User: The target is a kinase from Clostridia, possibly just one domain of it: MRLQTVQDALNQKNIRFEYTEEDGCGSLDFMFRGLKFHVWEYHDGVWGAETNIYEAGRSEDIEGDYEEKIAGEILSWPDMINN

The starting binder is a nanobody: QVQLVESGGGLVQAGGSLRLSCAVSGRKFSPYAMGWFRQAPGKEREFVATIRWSDGNTLYADSVKGRFTISRDTAKNMVFLQMNSLKIEDTALYYCAVTHPGPISYLDAQDEYVYWGQGTQVTVSS

Co-folded model of the target and the binder:
């Protein structure tokens, strides 16, 4: 199972997600505060992820330490409380 | 409440420079982004520049790219707008604004900005 660092961040925030994997690349799809987010791995000579984690309306490619960057953003979000 | 106080506006000749500052005060502050909008008389308010607070990533309106630079001081909760090569069409009331804590859809959408300063006037003369 891939994107474990991101999955751990989502679990820590109690955010439900769908995980899929194809051709050795992991994909995460989830909702937060009414916005749809994706983290879609790719491997085109280098590892990266296509994600809208920083602007839900705009997708971008992140390479290098993308799991740490994406997980860090998710952990920065306000807590989701059903109160 | 959060209060935003702009400073640095004024009268300047075309081709000149100004530096705007915005200080955030009040209770603990955690916006997703902090930026600048402007409104000329008879026109709709428009996006100028914004900076993502967590990592300093910036976004500029096409009309100001290469001339304006946004920056931040996270320790002082301040944002700055360095305006160079000013043009008459840059004349406007400049507002500092902050978003809600996030996540957000678009950094340049004024609907994402929930606290606004009173504005500082920039007037560019020929």
């Amino acid at each position: 199972m891939r994107l474990q660092t991101v999955q751990d961040a989502l679990n820590q925030k109690n955010i439900r997600f769908e995980y899929t994997e194809e051709d050795g690349c992991g994909s995460l799809d989830f909702m937060f505060r009414g916005l749809k987010f994706h983290v879609w791995e790719y491997h085109d000579g280098v590892w990266g992820a296509e994600t809208n984690i920083y602007e839900a309306g705009r997708s971008e490619d992140i390479e290098g330490d993308y799991e740490e960057k994406i997980a860090g953003e998710i952990l920065s979000w306000p807590d989701m409380i059903n109160n | 409440q959060v209060q935003l106080v702009e400073s640095g506006g004024g009268l300047v000749q075309a081709g000149g420079s100004l530096r705007l500052s915005c200080a955030v005060s009040g209770r603990k502050f955690s916006p997703y982004a902090m930026g600048w909008f402007r409104q000329a008389p008879g026109k709709e308010r428009e996006f100028v520049a914004t900076i993502r607070w967590s990592d300093g990533n910036t976004l500029y309106a096409d009309s100001v790219k290469g001339r304006f630079t946004i920056s931040r001081d996270t320790a002082k909760n301040m944002v700055f707008l360095q305006m160079n090569s000013l043009k008459i069409e840059d004349t406007a009331l400049y507002y500092c604004a902050v978003t809600h804590p996030g996540p957000i859809s678009y950094l340049d959408a004024q609907d994402e900005y929930v606290y606004w300063g009173q504005g500082t006037q920039v007037t560019v003369s020929s």

Where do they meet?

Expert: Mostly along the binder's CDR3. With each chain numbered sequentially, its Pro103 sits against the target's Phe32, Leu35, Phe37 and Trp77, while binder residues 104 to 108 follow the target loop from Glu55 to Arg58. From CDR1 and CDR2, Tyr32 and Arg52 reach the target's Tyr54, and Tyr32 also meets Glu73. All structures and binding effects here are computed, not measured.

User: Taking that design as the baseline, what affinity change is expected for Y106D?

Expert: A large predicted decrease, with no reliable pose. The binder's Tyr106 lies against the target's Gly57 and Arg58 and hydrogen bonds to the Gly57 backbone. Aspartate could in principle pair with Arg58, but probably cannot replace the ring's broad surface.

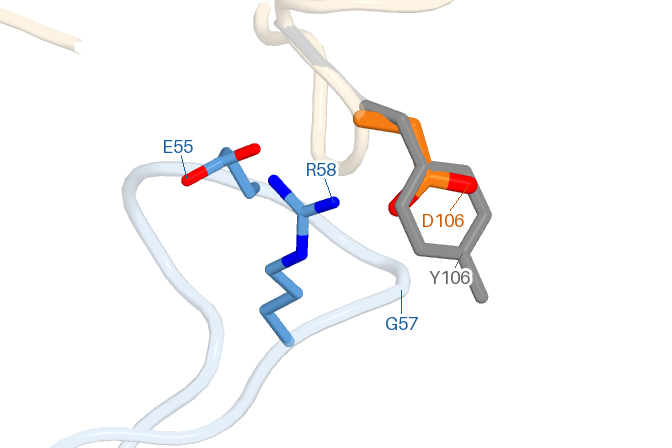
Y106D overlaid on the baseline pose near Glu55, Gly57 and Arg58, with the old side chain gray, the new one orange and target residues blue. Dashes in these pictures mark polar contacts in a single prediction; the text goes by what most predictions agree on, which may be fewer bonds.

User: Is binding diminished with P103N?

Expert: Yes, sharply, in the prediction, and no convincing complex forms. Proline fills the target's hydrophobic patch and stiffens CDR3. Polar, more flexible asparagine likely does neither job.

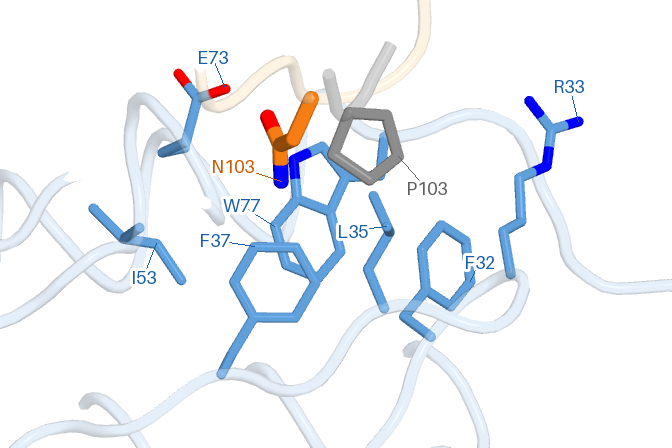
P103N overlaid on the baseline pose near the target's Phe32, Leu35, Phe37 and Trp77.

User: How does S105K affect the bound state?

Expert: The modelled complex is stabilised, and this becomes the baseline. The binder's Lys105 keeps serine's backbone hydrogen bonds to the target's Ala56 and Gly57 and adds packing against Gly57. That extra surface may explain the gain, since no salt bridge appears.

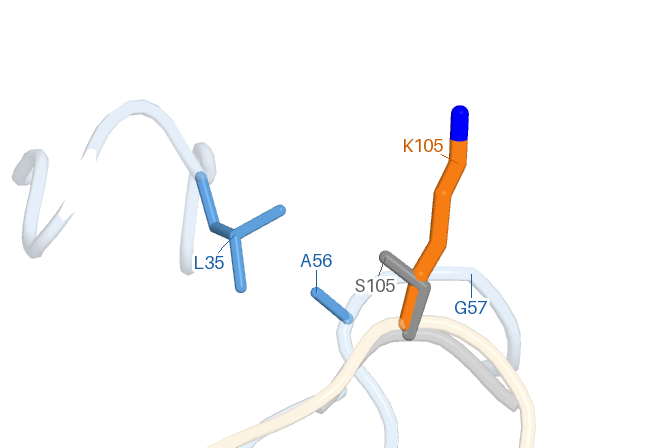
S105K beside the target's Leu35, Ala56 and Gly57.

User: Is R52V+P103F+I104V+D108Q expected to enhance or reduce affinity?

Expert: It is expected to reduce it greatly, leaving the pose uncertain. The binder gives up Arg52, which rests on the target's Tyr54, and Asp108, which forms a salt bridge with Arg58. Phenylalanine may be too bulky for proline's place, while valine could in principle keep Ile104's backbone bond to the target's Ala56. No single mutation can be blamed.

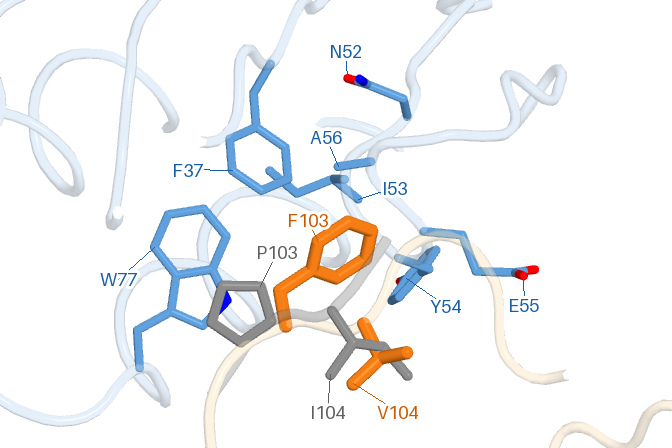
P103F and I104V overlaid on the baseline pose near the target's Phe37, Ala56 and Trp77.

User: What would you expect from Y106F+D108G?

Expert: Much weaker predicted binding, without a dependable pose. Phenylalanine retains the ring that covers the target's Gly57 and Arg58, but glycine cannot make the salt bridge to Arg58. That loss is a plausible cause, though the missing tyrosine hydroxyl may also matter.

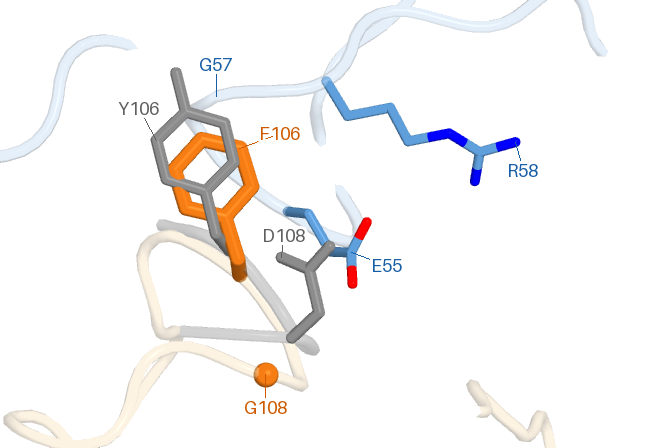
Y106F+D108G beside the target's Glu55, Gly57 and Arg58.

User: How does P103G+D108E rank against the baseline?

Expert: Far below it in predicted binding, with no clear placement. Glycine removes the binder's ring from the target's aromatic patch and loosens the loop. Glutamate keeps the charge facing the target's Arg58 but reaches farther, so either change could contribute.

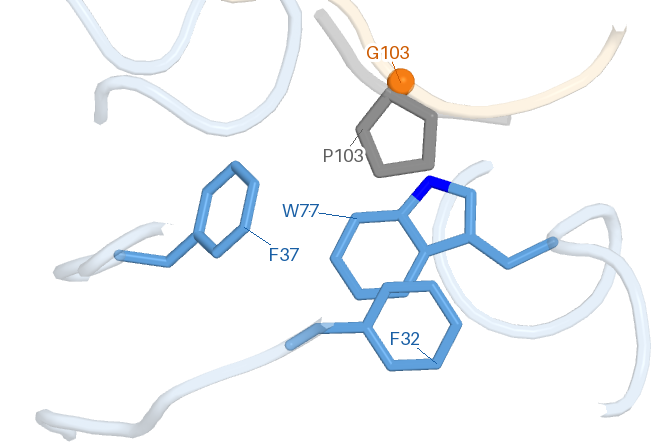
P103G overlaid on the baseline pose near the target's Phe32, Phe37 and Trp77.

User: What is the expected affinity change for N57S+K105D?

Expert: A steep predicted drop, and the pose is unresolved. The binder's Asn57 has no lasting target contact, which points toward position 105. Aspartate there gives up lysine's packing on the target's Gly57 and brings negative charge near Glu55, though this pair does not isolate it.

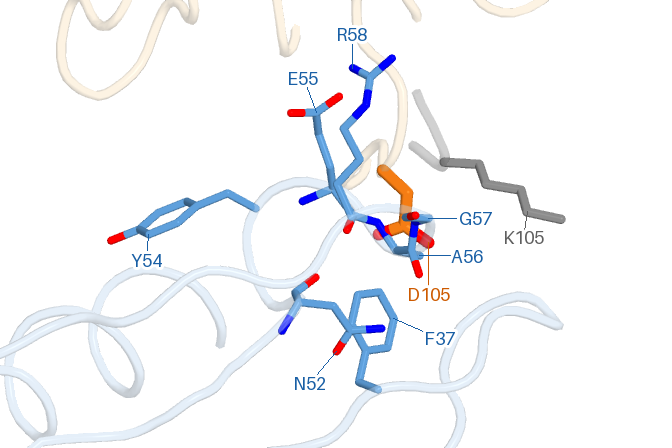
K105D overlaid on the baseline pose near the target's Glu55, Ala56 and Gly57.

User: Does Y32K+R52E+P103G+L107Y diminish binding?

Expert: Yes, predicted binding falls, and the binder docks differently. Its Lys32 hydrogen bonds to the target's Thr20 and its Gly103 backbone to Asp29. Positions 52 and 107, previously on the target's Tyr54 and Glu55, lose steady contact. Such a rearrangement says little about each mutation.

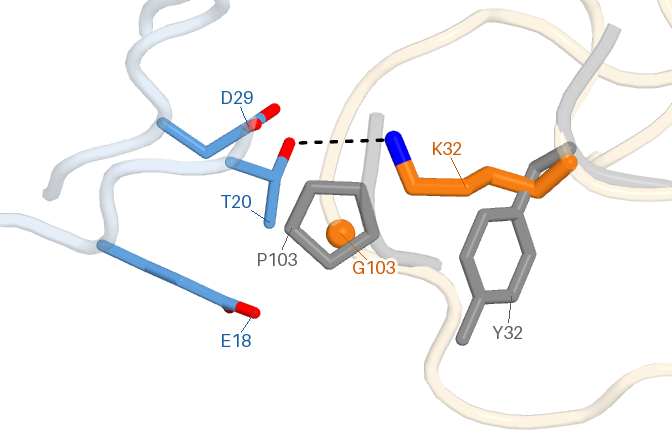
P103G and Y32K near the target's Glu18, Thr20 and Asp29, with the old binder overlaid on the new pose.

User: How would you characterise the impact of Y32K+L107A on the bound state?

Expert: It is strongly stabilised in the model, and the pair joins the baseline. The binder's Tyr32 hydrogen bonds to the target's Glu73 and Tyr54 backbone, whereas Lys32 forms a salt bridge with Glu73 and a hydrogen bond to Ser76. Ala107 keeps leucine's backbone bond and packing with the target's Glu55.

Elsewhere, the binder's Arg52 gains a salt bridge to Glu60, Ile104 settles against Glu55, and Lys105 against Leu35. Better charge matching and a closer fit could both help, so the credit stays with the pair.

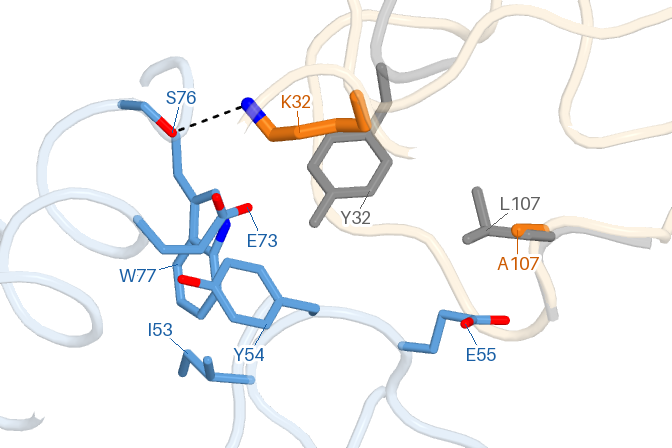
Y32K+L107A beside the target's Tyr54, Glu55, Glu73 and Ser76.

User: Is K32N+G102F likely to be affinity-enhancing or affinity-reducing?

Expert: Reducing, by prediction. The binder's Phe102 covers the target's Arg33 and Pro78, which glycine only grazes, but Asn32 loses the links to Glu73 and Ser76. Binder Pro103 also slips off Leu35, and Ile104 off Glu55. These losses seem to outweigh the new packing.

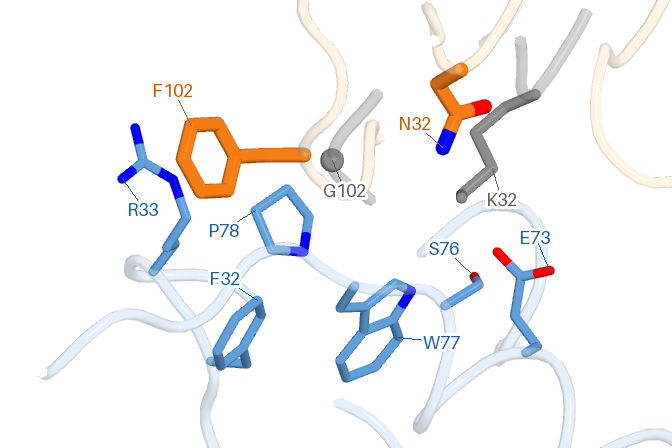
G102F and K32N beside the target's Arg33, Glu73, Ser76 and Pro78.

User: What should happen if P101T is applied?

Expert: Expect much weaker binding, with no trustworthy pose. The binder's Pro101 only brushes the target's Ser76 and Pro78, so contacts do not explain this. Its rigid backbone may help shape CDR3.

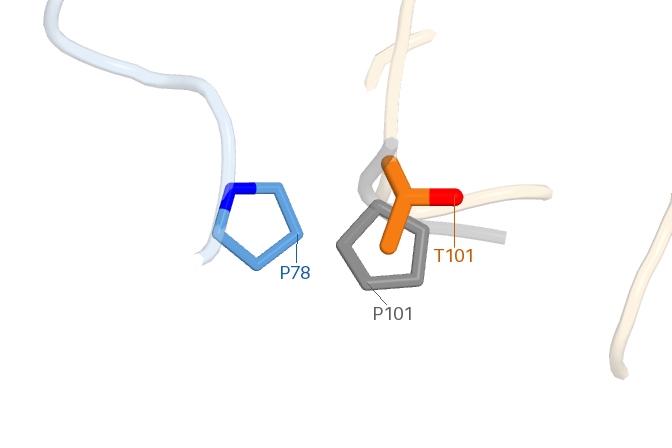
P101T overlaid on the baseline pose near the target's Pro78.

User: Where does K32F+P103D rank against the baseline?

Expert: Far lower in computed binding, with no settled arrangement. Phenylalanine cannot form lysine's salt bridge to the target's Glu73, and aspartate would bury a charge among its Phe32, Leu35, Phe37 and Trp77. Both look costly.

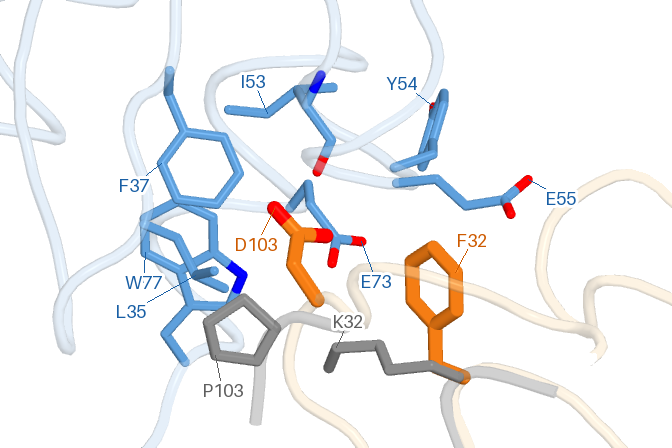
P103D and K32F overlaid on the baseline pose near the target's Phe37, Glu73 and Trp77.

User: What affinity change is expected for R52E alone?

Expert: A large predicted decrease, and no reliable complex. The binder's Arg52 rests on the target's Tyr54 and pairs with Glu60. Reversing its charge likely turns attraction into repulsion, with the target's Glu55 also nearby.

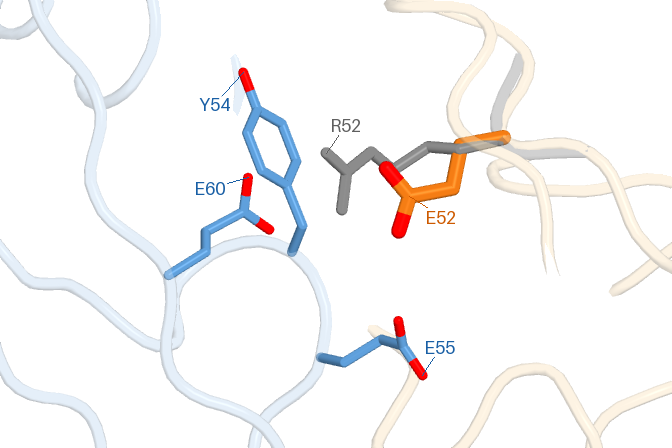
R52E overlaid on the baseline pose near the target's Tyr54, Glu55 and Glu60.

User: Is binding diminished with L59Y+Y106H?

Expert: Yes, greatly, according to the prediction. The binder shifts to another pose, where neither new residue holds a target contact. Its Leu59 only skims the target's Arg58, so losing Tyr106's packing on Gly57 and Arg58 is the likelier cause, though a bulkier residue at 59 could interfere too.

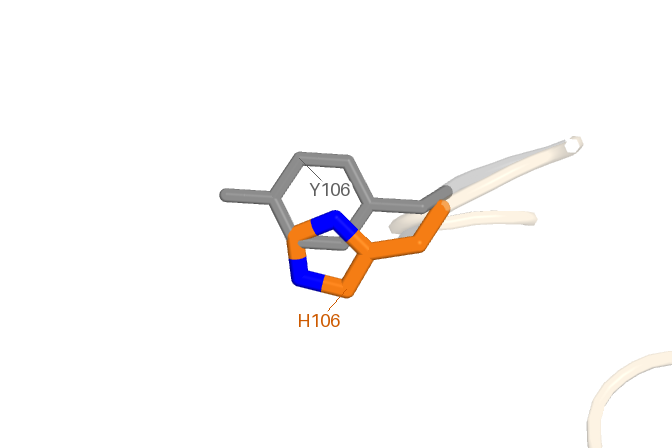
Y106H with the old binder overlaid on the new pose and no target residue close enough to draw.

User: What does S30Q do to the bound state?

Expert: The modelled complex is essentially unaltered, and the baseline stays. Neither serine nor glutamine at this CDR1 position makes a lasting contact with the target.

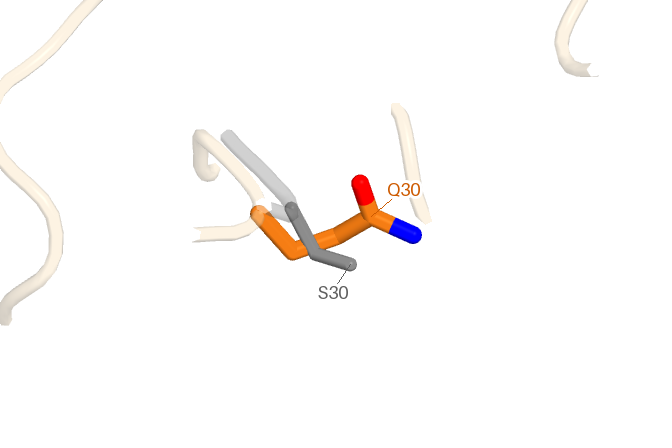
S30Q, with no target residue close enough to draw.

User: Is R52E+D108E expected to enhance or reduce affinity?

Expert: A severe reduction is expected, with no credible pose. The binder loses its salt bridge to the target's Glu60 and lengthens the side chain facing Arg58. R52E alone is already this damaging, so the step reveals little about Glu108.

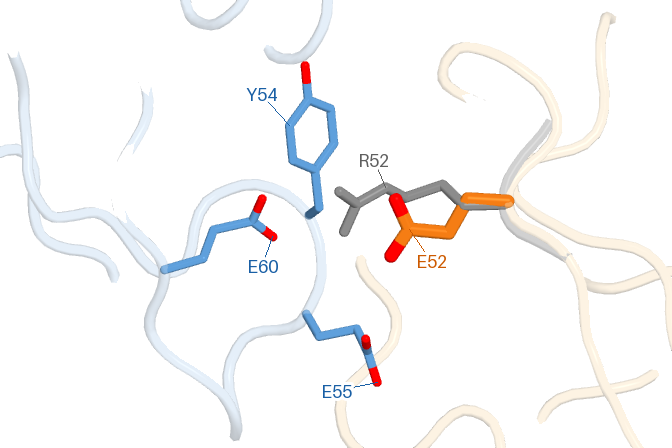
R52E overlaid on the baseline pose near the target's Tyr54, Glu55 and Glu60.

User: What would you expect from S30Q+S54M+L59I+G102W?

Expert: Probably stronger binding, as predicted, and this becomes the baseline. The binder's Trp102 spreads over the target's Phe32, Arg33 and Pro78, where glycine offers little surface. Met54 reaches the target's Glu73 and Ser76, whereas serine only grazes Tyr54. Ile59 remains peripheral and Gln30 stays clear.

The binder's Arg52 also gains a salt bridge to the target's Glu55, and binder Asp55 meets target Tyr54, although Pro103 leaves Leu35. The added packing is a likely explanation, but neither Trp102 nor Met54 is tried alone.

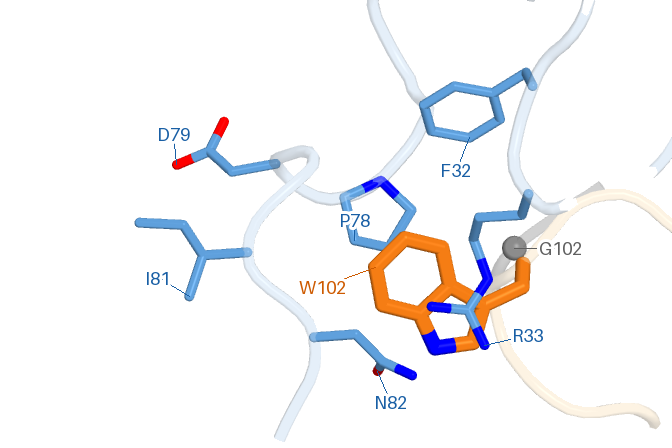
G102W beside the target's Phe32, Arg33, Pro78 and Ile81.

User: How should K32L be ranked against the baseline?

Expert: Below it in predicted binding. Leucine makes only glancing contact with the target's Glu73, Ser76 and Trp77, losing lysine's salt bridge and hydrogen bond. The binder's Met54 also comes away from Glu73 and Ser76, and Ile104 from Glu55. This suggests that Lys32 helps seat the neighbouring loops as well.

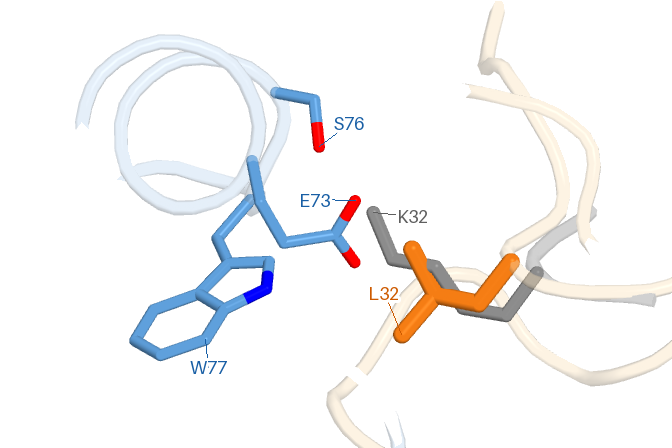
K32L beside the target's Glu73, Ser76 and Trp77.

User: Which design comes out best overall?

Expert: The one carrying S30Q+Y32K+S54M+L59I+G102W+S105K+L107A. It has a confidently modelled interface and far better predicted binding than the start.

Its sequence is: QVQLVESGGGLVQAGGSLRLSCAVSGRKFQPKAMGWFRQAPGKEREFVATIRWMDGNTIYADSVKGRFTISRDTAKNMVFLQMNSLKIEDTALYYCAVTHPWPIKYADAQDEYVYWGQGTQVTVSS

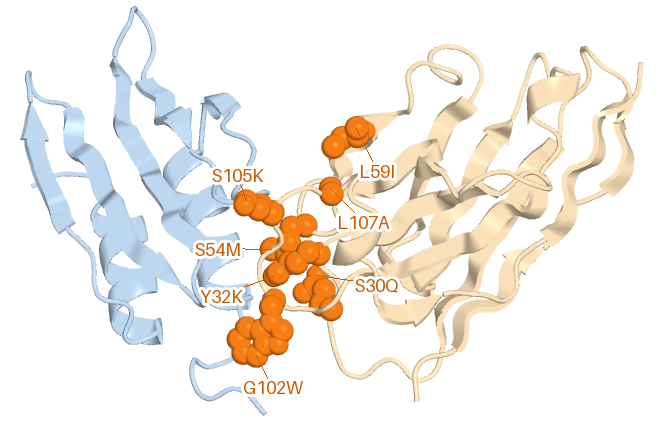
The final complex, with the target pale blue, the binder pale orange and side chains that differ from the start as orange spheres.

User: What does this target want from a binder?

Expert: The predictions favor positive side chains facing its acidic residues: Lys32 for the target's Glu73 and Ser76, and Arg52 for its Glu55 and Glu60. In CDR3, they favor Pro103 on the aromatic patch and Pro101 nearby, perhaps for loop shape. Trp102 and Met54 add useful-looking nonpolar surface, though the evidence is for the combination.

Along the target's Glu55 to Arg58 loop, they favor backbone hydrogen bonds from binder positions 104, 105 and 107, with lysine at 105 and alanine sufficient at 107. Tyr106 supplies a ring against the target's Arg58 and Asp108 an opposite charge, although Asp108 is never changed alone.

The predictions argue against replacing either proline, removing the positive charge at binder position 32, or placing an acid at 52 or 106, and probably at 103 or 105.